# Substitutions in an antibody Fv against a DUF4115 domain-containing protein

The target was a DUF4115 domain-containing protein from Burkholderiaceae, possibly a single domain of it: RAGVSAAAPAQPASVAVAAGQSMVELKVKQDSWFSVRDKSGKELFSGLVRGGEAKQVAGDGPFKVTIGNKAGLDTVAFDGKPVDPAKYSAARGNVARFTLP

The starting design was an antibody Fv with a heavy chain (HC) and a light chain (LC): VH: EVQLVESGAEVKKPGSSVKVSCKASGGTGGLRADTWVRQAPGQGLEWVGGFLINVEKANYAQKFQGRVTITADESTSTAYMELTSLTSEDTAVYYCARFVSTPYLREYPWGQGTLVTVSS VL: DIQLTQSPSSLSASVGDRVTITCQASQDVSKFLNWYQQKPGKAPNLLIYDASKLQTGVPSRFRGSGSGTDFTFTISSLQPEDIATYYCQQDNLKTSTFGQGTRLEIK

Backbone model:
Amino acid sequence: RAGVSAAAPAQPASVAVAAGQSMVELKVKQDSWFSVRDKSGKELFSGLVRGGEAKQVAGDGPFKVTIGNKAGLDTVAFDGKPVDPAKYSAARGNVARFTLP
Amino acid sequence: EVQLVESGAEVKKPGSSVKVSCKASGGTGGLRADTWVRQAPGQGLEWVGGFLINVEKANYAQKFQGRVTITADESTSTAYMELTSLTSEDTAVYYCARFVSTPYLREYPWGQGTLVTVSS
Amino acid sequence: DIQLTQSPSSLSASVGDRVTITCQASQDVSKFLNWYQQKPGKAPNLLIYDASKLQTGVPSRFRGSGSGTDFTFTISSLQPEDIATYYCQQDNLKTSTFGQGTRLEIK
């Protein structure tokens, strides 16, 4: 449901997703910066993700996503499904900005 | 490796502004961010703000919000910090530092510091 | 802004002693906690990043641990050249803050 947080606390390997919400996951092979905004423009997360790690963010889609070191990107997943690289590969330079779904 | 050289010492009057530069040699690609830290005589380190180069985003400590502007010029590999409405409490050494992370390098070099003295 | 509180503010120790400094954050900072050494008239020198990872070229007697809000920095066997002020720093490339510093002297 829009605006409703998951009841369970976030864990290192996963984030609880409330009914009606979606989840975006970023895995990186190099240090990168990750930012996710929800449908209202509210920042759900922004920060550093270390190479070899992943970050999951849950909220009300659609999401606006920024990846600050695109060269360090391993995978992006939306609701557990890999995102088509065409969503982010067309941007020039080392920053990707796109929406999900 | 990556080296940072800051602009020279400055003496300023209260109410004026100062702009310190920080030129980096090397360290392109990957994730990069500039950090500005000051240290008043005999005091500890105080974060002023930073600039995440990749997404061109500045963030400032609450104390300096509204008085500081931090930028970077990628073409000259130079960072800038401008502080306005100076008072004697702004007298300090101002350091720049640059975080650089690539597959081959993780460094956080610091500049030599720029003394800014604010006196009437 | 996040606050970092170091303990102690100062200490004296003998060469060969084990030295322990703590840093407590006002909010969860995950592992994004660095430790610096600063000698008079010099810029700070990074020793430990990500709470526990040793920066290249730093002697292995320096160690860090912790996550969340409670962090510890240890020198396993104090050397004369370790006289300095030590700072913890939270830095996630979004915001940053420093602890008040710990002055370390040889007695």
């Amino acid at each position: 449901r829009a605006g409703v947080s998951a009841a369970a606390p976030a864990q290192p390997a996963s984030v609880a997703v409330a009914a009606g919400q979606s989840m975006v996951e970023l895995k990186v092979k190099q240090d990168s910066w990750f930012s996710v905004r929800d449908k209202s423009g509210k920042e759900l997360f922004s920060g550093l993700v270390r190479g070899g790690e992943a970050k999951q963010v849950a909220g009300d889609g659609p999401f606006k996503v920024t990846i600050g070191n695109k060269a360090g990107l391993d995978t992006v997943a939306f609701d557990g499904k890999p995102v088509d690289p065409a969503k982010y590969s067309a941007a020039r330079g080392n920053v990707a900005r796109f929406t999900l779904p | 490796e990556v080296q940072l050289v800051e602009s020279g010492a400055e003496v300023k009057k209260p109410g004026s502004s100062v702009k310190v530069s920080c030129k980096a040699s090397g360290g392109t690609g990957g994730l990069r961010a500039d950090t500005w830290v000051r240290q008043a005589p005999g005091q500890g380190l105080e974060w002023v703000g930073g600039f995440l180069i990749n997404v061109e985003k500045a963030n400032y400590a609450q104390k300096f919000q509204g008085r500081v502007t931090i930028t970077a010029d990628e073409s000259t590999s130079t960072a800038y910090m401008e502080l306005t409405s100076l008072t004697s409490e702004d007298t300090a050494v101002y350091y720049c530092a640059r975080f650089v992370s690539t597959p081959y390098l993780r460094e956080y070099p610091w500049g030599q510091g720029t003394l800014v003295t604010v006196s009437s | 802004d996040i606050q970092l509180t170091q303990s102690p503010s100062s200490l004296s120790a003998s060469v060969g002693d084990r030295v322990t400094i703590t840093c407590q954050a006002s909010q969860d900072v995950s592992k994004f906690l660095n430790w610096y050494q600063q000698k008079p008239g010099k810029a700070p020198n990074l020793l430990i990043y990500d709470a526990s990872k040793l920066q290249t070229g730093v002697p292995s007697r320096f160690r860090g641990s912790g996550s969340g809000t409670d962090f510890t920095f240890t020198i396993s066997s104090l050397q004369p050249e370790d006289i300095a002020t030590y700072y913890c720093q939270q830095d996630n490339l979004k915001t940053s803050t420093f602890g008040q510093g710990t002055r370390l002297e040889i007695k």

All structures and effects on binding described here were predicted by computation, not measured. Residues are numbered sequentially along each chain, not by an antibody scheme.

In the starting model, HC Leu52 and Val55 of CDR-H2 lay against target Trp33, while HC Asn54 hydrogen-bonded to the backbone of target Gly68. Target Asp31 was met by HC Leu31 of CDR-H1 and, from CDR-H3, by a hydrogen bond with HC Ser101 and a salt bridge with HC Arg106. LC Phe32 and Leu93 covered target Leu48, and LC Lys31, Asp50 and Lys94 formed salt bridges with target Glu53, Arg50 and Glu43, respectively. Each variant was built on and compared with the template, meaning the best design at that point.

1. Applied to the starting design, tyrosine in place of HC Leu52 with arginine in place of LC Asp50 was predicted to be highly detrimental to binding. The leucine had rested on target Trp33, and the aspartate, in CDR-L2, had paired with target Arg50. The variant could not be placed reliably on the target. Crowding at the tryptophan and repulsion between two arginines were both plausible causes.

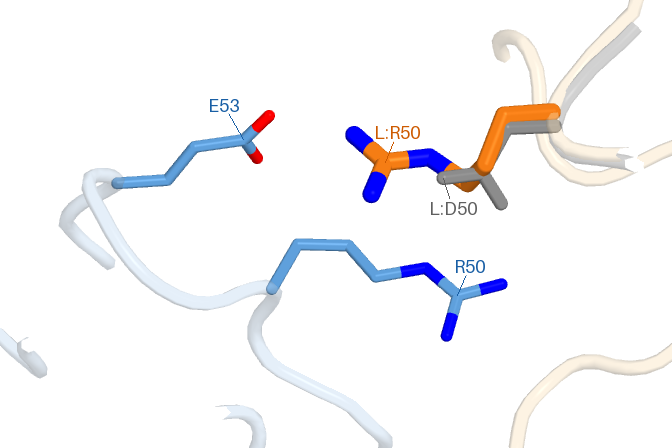
Arginine in place of LC Asp50, laid onto the template's pose near target Arg50 and Glu53, with the old side chain gray, the new one orange and target residues blue. Dashes in these pictures mark polar contacts in a single prediction; only those that persist from model to model count as bonds in the text.

2. For the binder carrying arginine in place of HC Leu52, the modelled association was strongly disfavored relative to the template. Leucine had offered a compact, nonpolar surface to the ring of target Trp33, and with arginine no dependable binding mode emerged. Although arginine can stack on tryptophan, its length and charge probably did not suit this spot.

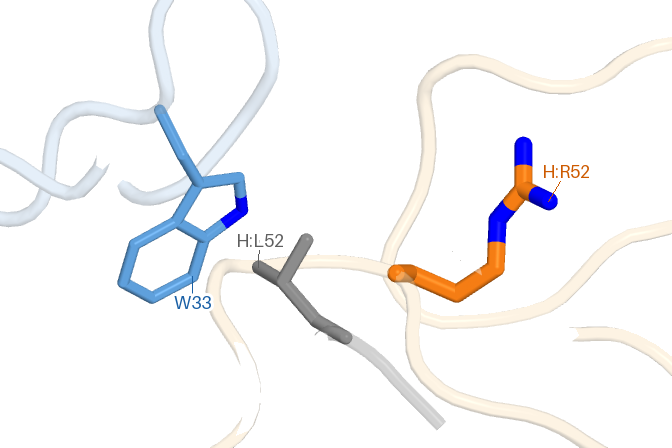
Arginine in place of HC Leu52, laid onto the template's pose beside target Trp33.

3. With arginines in place of both HC Asn54 and HC Pro103, predicted binding held steady. HC position 54 exchanged its contacts with target Gly68 for a backbone hydrogen bond with target Arg97, while HC Arg103, in CDR-H3, only grazed target Gln30, where the proline had packed. Elsewhere, HC Val55 reached target Gly68 and HC Glu56 hydrogen-bonded to target Trp33, but HC Leu31 left target Asn69. Gains and losses apparently cancelled, and the template was kept.

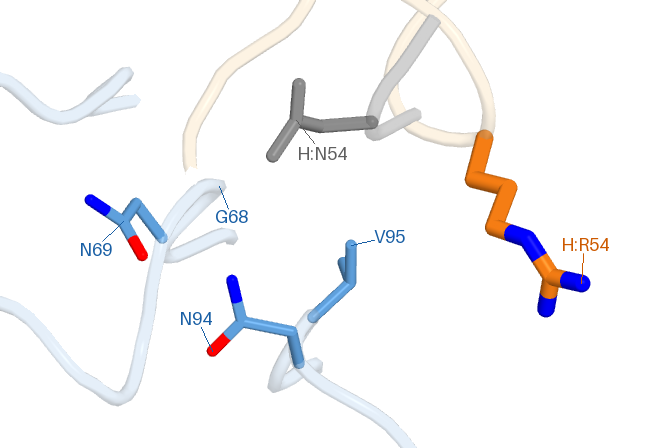
Arginine in place of HC Asn54, with target Gly68, Asn69, Asn94 and Val95.

4. Once tyrosines stood in place of HC Gly30 and LC Asp50, binding was expected to fall far below that of the template. The glycine, in CDR-H1, had lightly touched target Asn69 and Asn94, and the aspartate had offset the charge of target Arg50. The variant gave no trustworthy complex. Tyrosine cannot supply that salt bridge and may have been too bulky for the glycine's place, so either substitution could have been responsible.

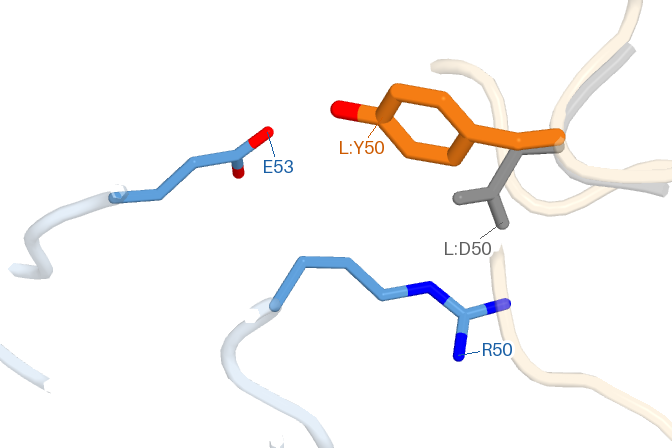
Tyrosine in place of LC Asp50, laid onto the template's pose near target Arg50 and Glu53.

5. The variant with arginine in place of HC Gly30 seemed, in the prediction, to bind much less strongly than the template. Its position on the target was uncertain, although the glycine had only skimmed target Asn69 and Asn94. A residue with little contact can still matter: glycine takes up minimal room and permits backbone angles that other residues resist, and CDR-H1 may have needed either property.

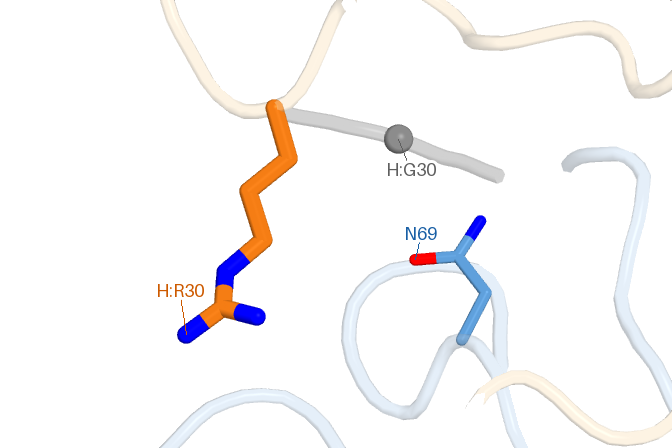
Arginine in place of HC Gly30, laid onto the template's pose beside target Asn69.

6. For leucine in place of HC Lys57 with arginine in place of LC Tyr49, the predicted outcome was a gain of affinity. The lysine, in CDR-H2, had made no lasting contact, whereas the leucine joined the nonpolar side chains around target Trp33. The LC framework tyrosine had brushed target Arg50, but its replacement made no consistent contact, and LC Asp50 lost its packing against that target residue. Better coverage of the tryptophan was the likelier source of the gain, though no variant isolated it. Both substitutions entered the template.

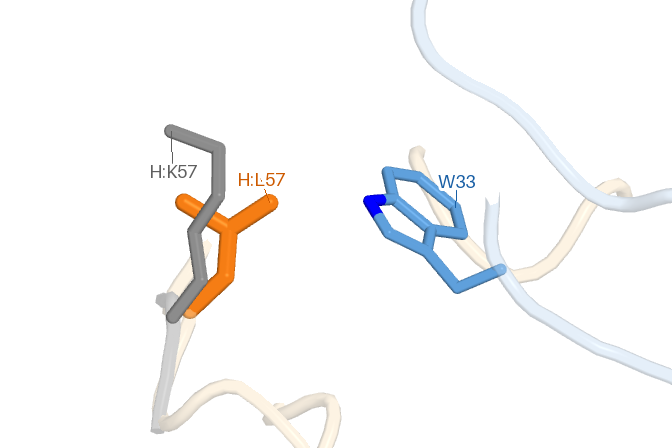
Leucine in place of HC Lys57, with target Trp33.

7. Applied to this new template, alanine in place of HC Pro103 was predicted to benefit binding. The proline had packed against target Gln30, which the alanine scarcely reached, so the local contact did not explain the gain. However, LC Leu93 of CDR-L3 now touched target Trp33. Removing proline's rigid ring may have let CDR-H3 relax and the Fv settle differently. The alanine was carried forward.

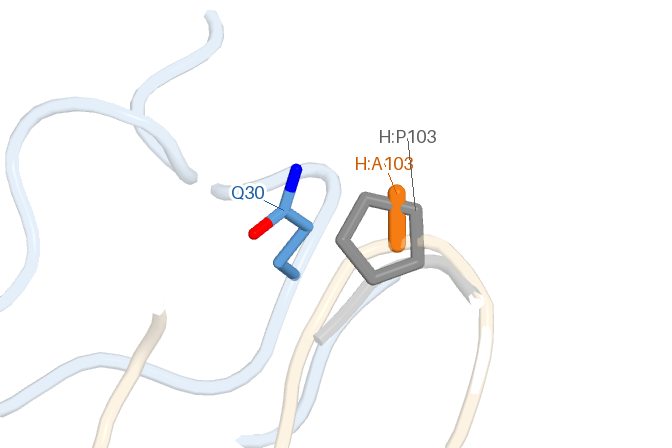
Alanine in place of HC Pro103, with target Gln30.

8. For the binder carrying tyrosine in place of HC Ser101, the computed association was heavily disfavored. The tyrosine lay against target Gln30 and Asp31 but lacked the serine's hydrogen bond to the aspartate. HC Arg106 also lost its salt bridge to target Asp31. That arginine no longer sat near the like-charged target Arg50, which gained a contact with LC Phe32, but these changes evidently did not compensate. The large ring probably disrupted a polar arrangement worth more than the added packing.

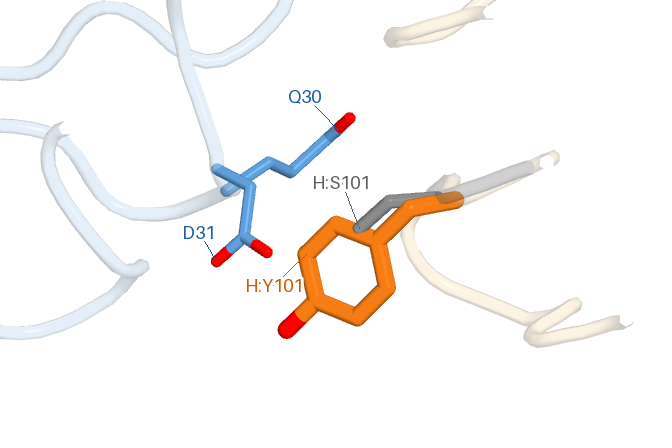
Tyrosine in place of HC Ser101, with target Gln30 and Asp31.

9. With glycine in place of HC Leu105 and tyrosine back in place of LC Arg49, predicted binding was higher. In the current template, LC Arg49 had come to lie near target Arg50, and tyrosine replaced that meeting of positive charges with a light touch. HC position 105, in CDR-H3, had no stable contact before or after. Relief of repulsion was a reasonable explanation, though a more flexible loop could also have contributed. Both were kept, showing that a substitution accepted as part of a pair can be worth revisiting.

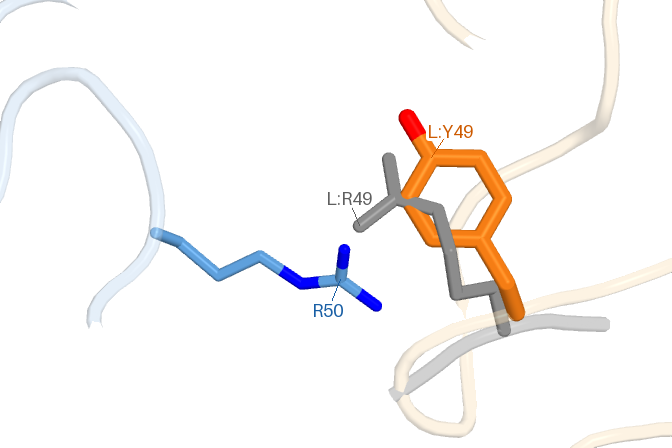
Tyrosine in place of LC Arg49, with target Arg50.

10. Once phenylalanine stood in place of HC Ser101 and lysine in place of HC Arg106, binding was expected to decrease sharply. The lysine preserved both the salt bridge to target Asp31 and the proximity to target Arg50. The phenylalanine touched target Asp31 but could not hydrogen-bond to it. LC Phe32 gained contact with target Arg50, while LC Lys94 lost a hydrogen bond to the backbone of target Ser46. The resemblance to variant 8 pointed to the aromatic ring, without clearing the lysine.

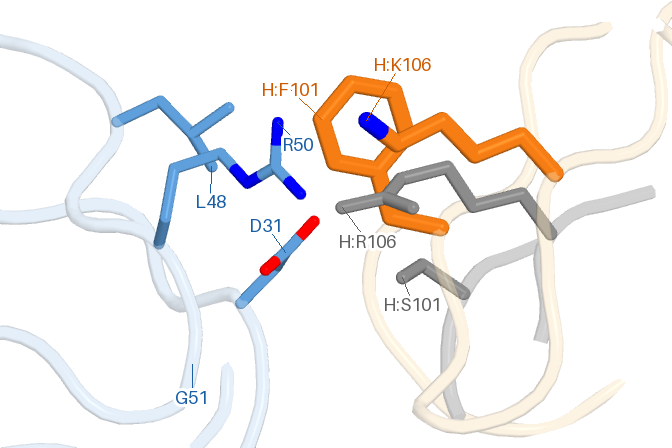
Lysine in place of HC Arg106 and phenylalanine in place of HC Ser101, with target Asp31, Leu48, Arg50 and Gly51.

11. The variant with serine in place of HC Ala103 and glycine in place of LC Asp50 appeared, as modelled, to bind far more weakly than the template. No convincing arrangement of the complex was found. The alanine had made only glancing contact with target Gln30, whereas the aspartate had both packed against target Arg50 and formed a salt bridge with it. Losing that pairing was the more obvious suspect, although the two effects were not separated.

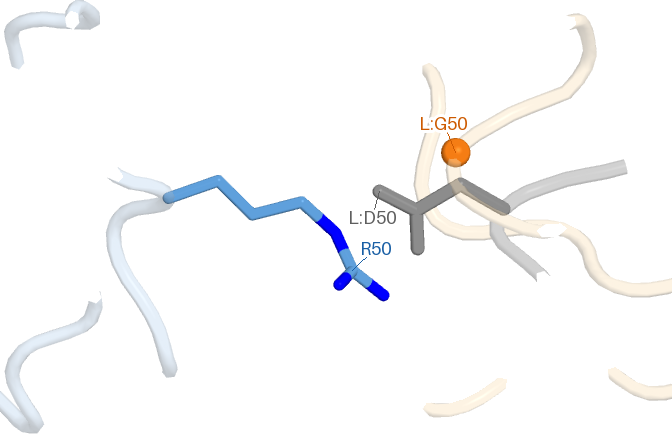
Glycine in place of LC Asp50, with target Arg50.

12. For alanine in place of HC Gly30 with asparagine in place of HC Leu57, the predicted outcome was a large loss of affinity. In this template the glycine made a backbone hydrogen bond to target Asn94, while alanine merely brushed target Asn69 and Asn94. The polar asparagine gave up the leucine's contact with target Trp33. HC Leu31 and Asn54 also lost their packing against target Asn69 and Gly68, respectively, suggesting that both CDR-H1 and CDR-H2 had loosened.

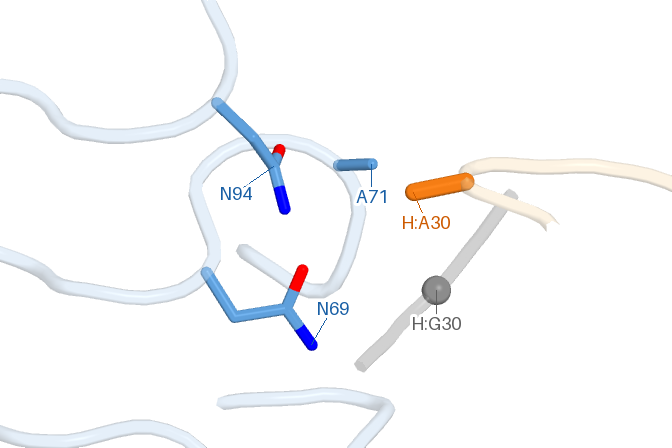
Alanine in place of HC Gly30, with the template laid onto the variant's pose near target Asn69, Ala71 and Asn94.

13. Applied alone, glutamate in place of HC Leu52 was predicted to be very harmful to binding. The leucine had sat against target Trp33, and the variant had no well-defined placement. Side chains of both charges had now fared badly here, as had tyrosine within a pair, which suggested a need for a nonpolar residue of about leucine's size.

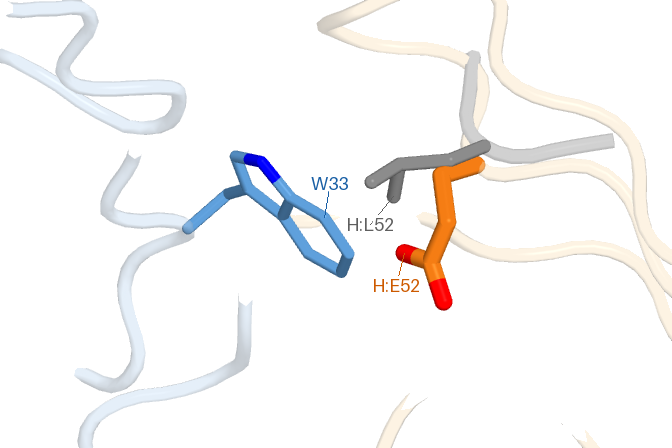
Glutamate in place of HC Leu52, laid onto the template's pose beside target Trp33.

14. For the binder carrying aspartate in place of HC Ser101 and histidine in place of LC Tyr49, association was predicted to be far less favorable than for the template. The complex was too uncertain for new contacts to be read. The serine had hydrogen-bonded to target Asp31, so aspartate would probably have set two negative charges side by side. The tyrosine had only grazed target Arg50, making histidine the less likely cause.

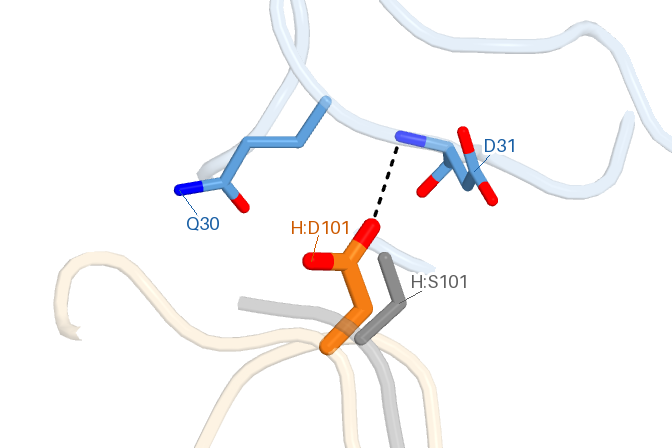
Aspartate in place of HC Ser101, with target Gln30 and Asp31.

15. With proline in place of HC Gly30, computed binding was lower. Proline retained the backbone hydrogen bond with target Asn94 and added packing against target Asn69, and HC Ala103 gained a backbone hydrogen bond with target Gln30. These contacts did not account for the loss. One possibility was that proline strained a loop better served by glycine.

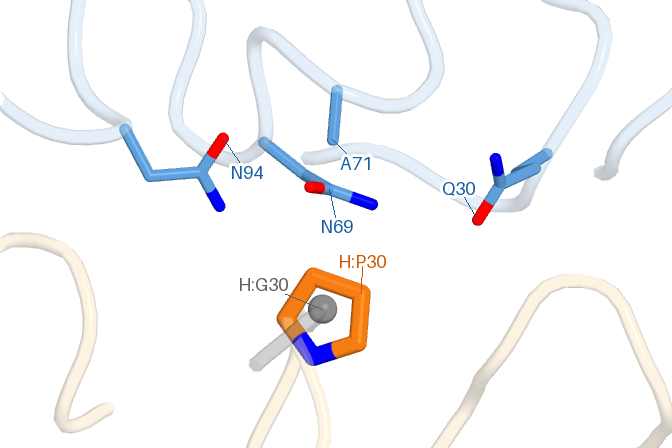
Proline in place of HC Gly30, with target Gln30, Asn69, Ala71 and Asn94.

The best design overall was variant 9: VH: EVQLVESGAEVKKPGSSVKVSCKASGGTGGLRADTWVRQAPGQGLEWVGGFLINVELANYAQKFQGRVTITADESTSTAYMELTSLTSEDTAVYYCARFVSTAYGREYPWGQGTLVTVSS VL: DIQLTQSPSSLSASVGDRVTITCQASQDVSKFLNWYQQKPGKAPNLLIYDASKLQTGVPSRFRGSGSGTDFTFTISSLQPEDIATYYCQQDNLKTSTFGQGTRLEIK

It carried leucine in place of HC Lys57, alanine in place of HC Pro103 and glycine in place of HC Leu105, with the LC back at its starting sequence. Its interface was modelled with confidence, and it was predicted to bind far better than the starting design.

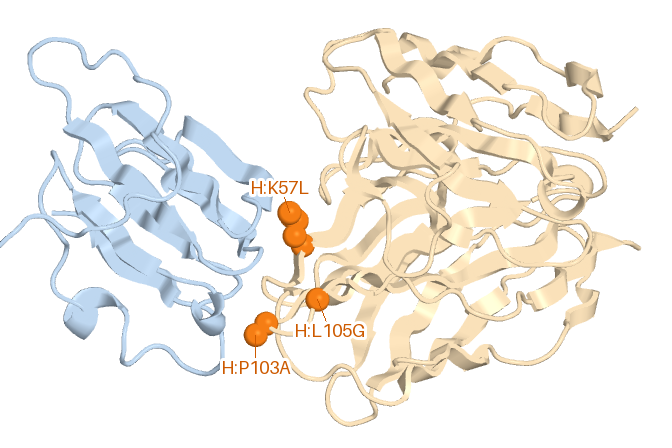
The whole final complex, with the target pale blue, the binder pale orange and the side chains that differ from the start as orange spheres.

The predictions favored a binder that surrounded target Trp33 with medium-sized nonpolar side chains: HC Leu52, Val55 and Leu57, together with LC Leu93. At target Asp31 they favored a small hydrogen-bond donor, HC Ser101, supported by the positive charge of HC Arg106 and the packing of HC Leu31. Target Arg50 appeared to want an acidic partner at LC position 50 and perhaps an uncharged neighbor such as LC Tyr49, although neither position was changed alone. LC Phe32 and Leu93 on target Leu48, LC Lys31 on target Glu53 and LC Lys94 on target Ser46 and Trp33 also formed part of the final interface but were never varied.

In the loops, the predictions preferred glycine at HC position 30 to every alternative tried, and alanine to proline at HC position 103. They argued against charge at HC position 52, aromatic or acidic residues at HC position 101, and removal of LC Asp50. Added packing was not favored when it came at the cost of the polar contacts with target Asp31.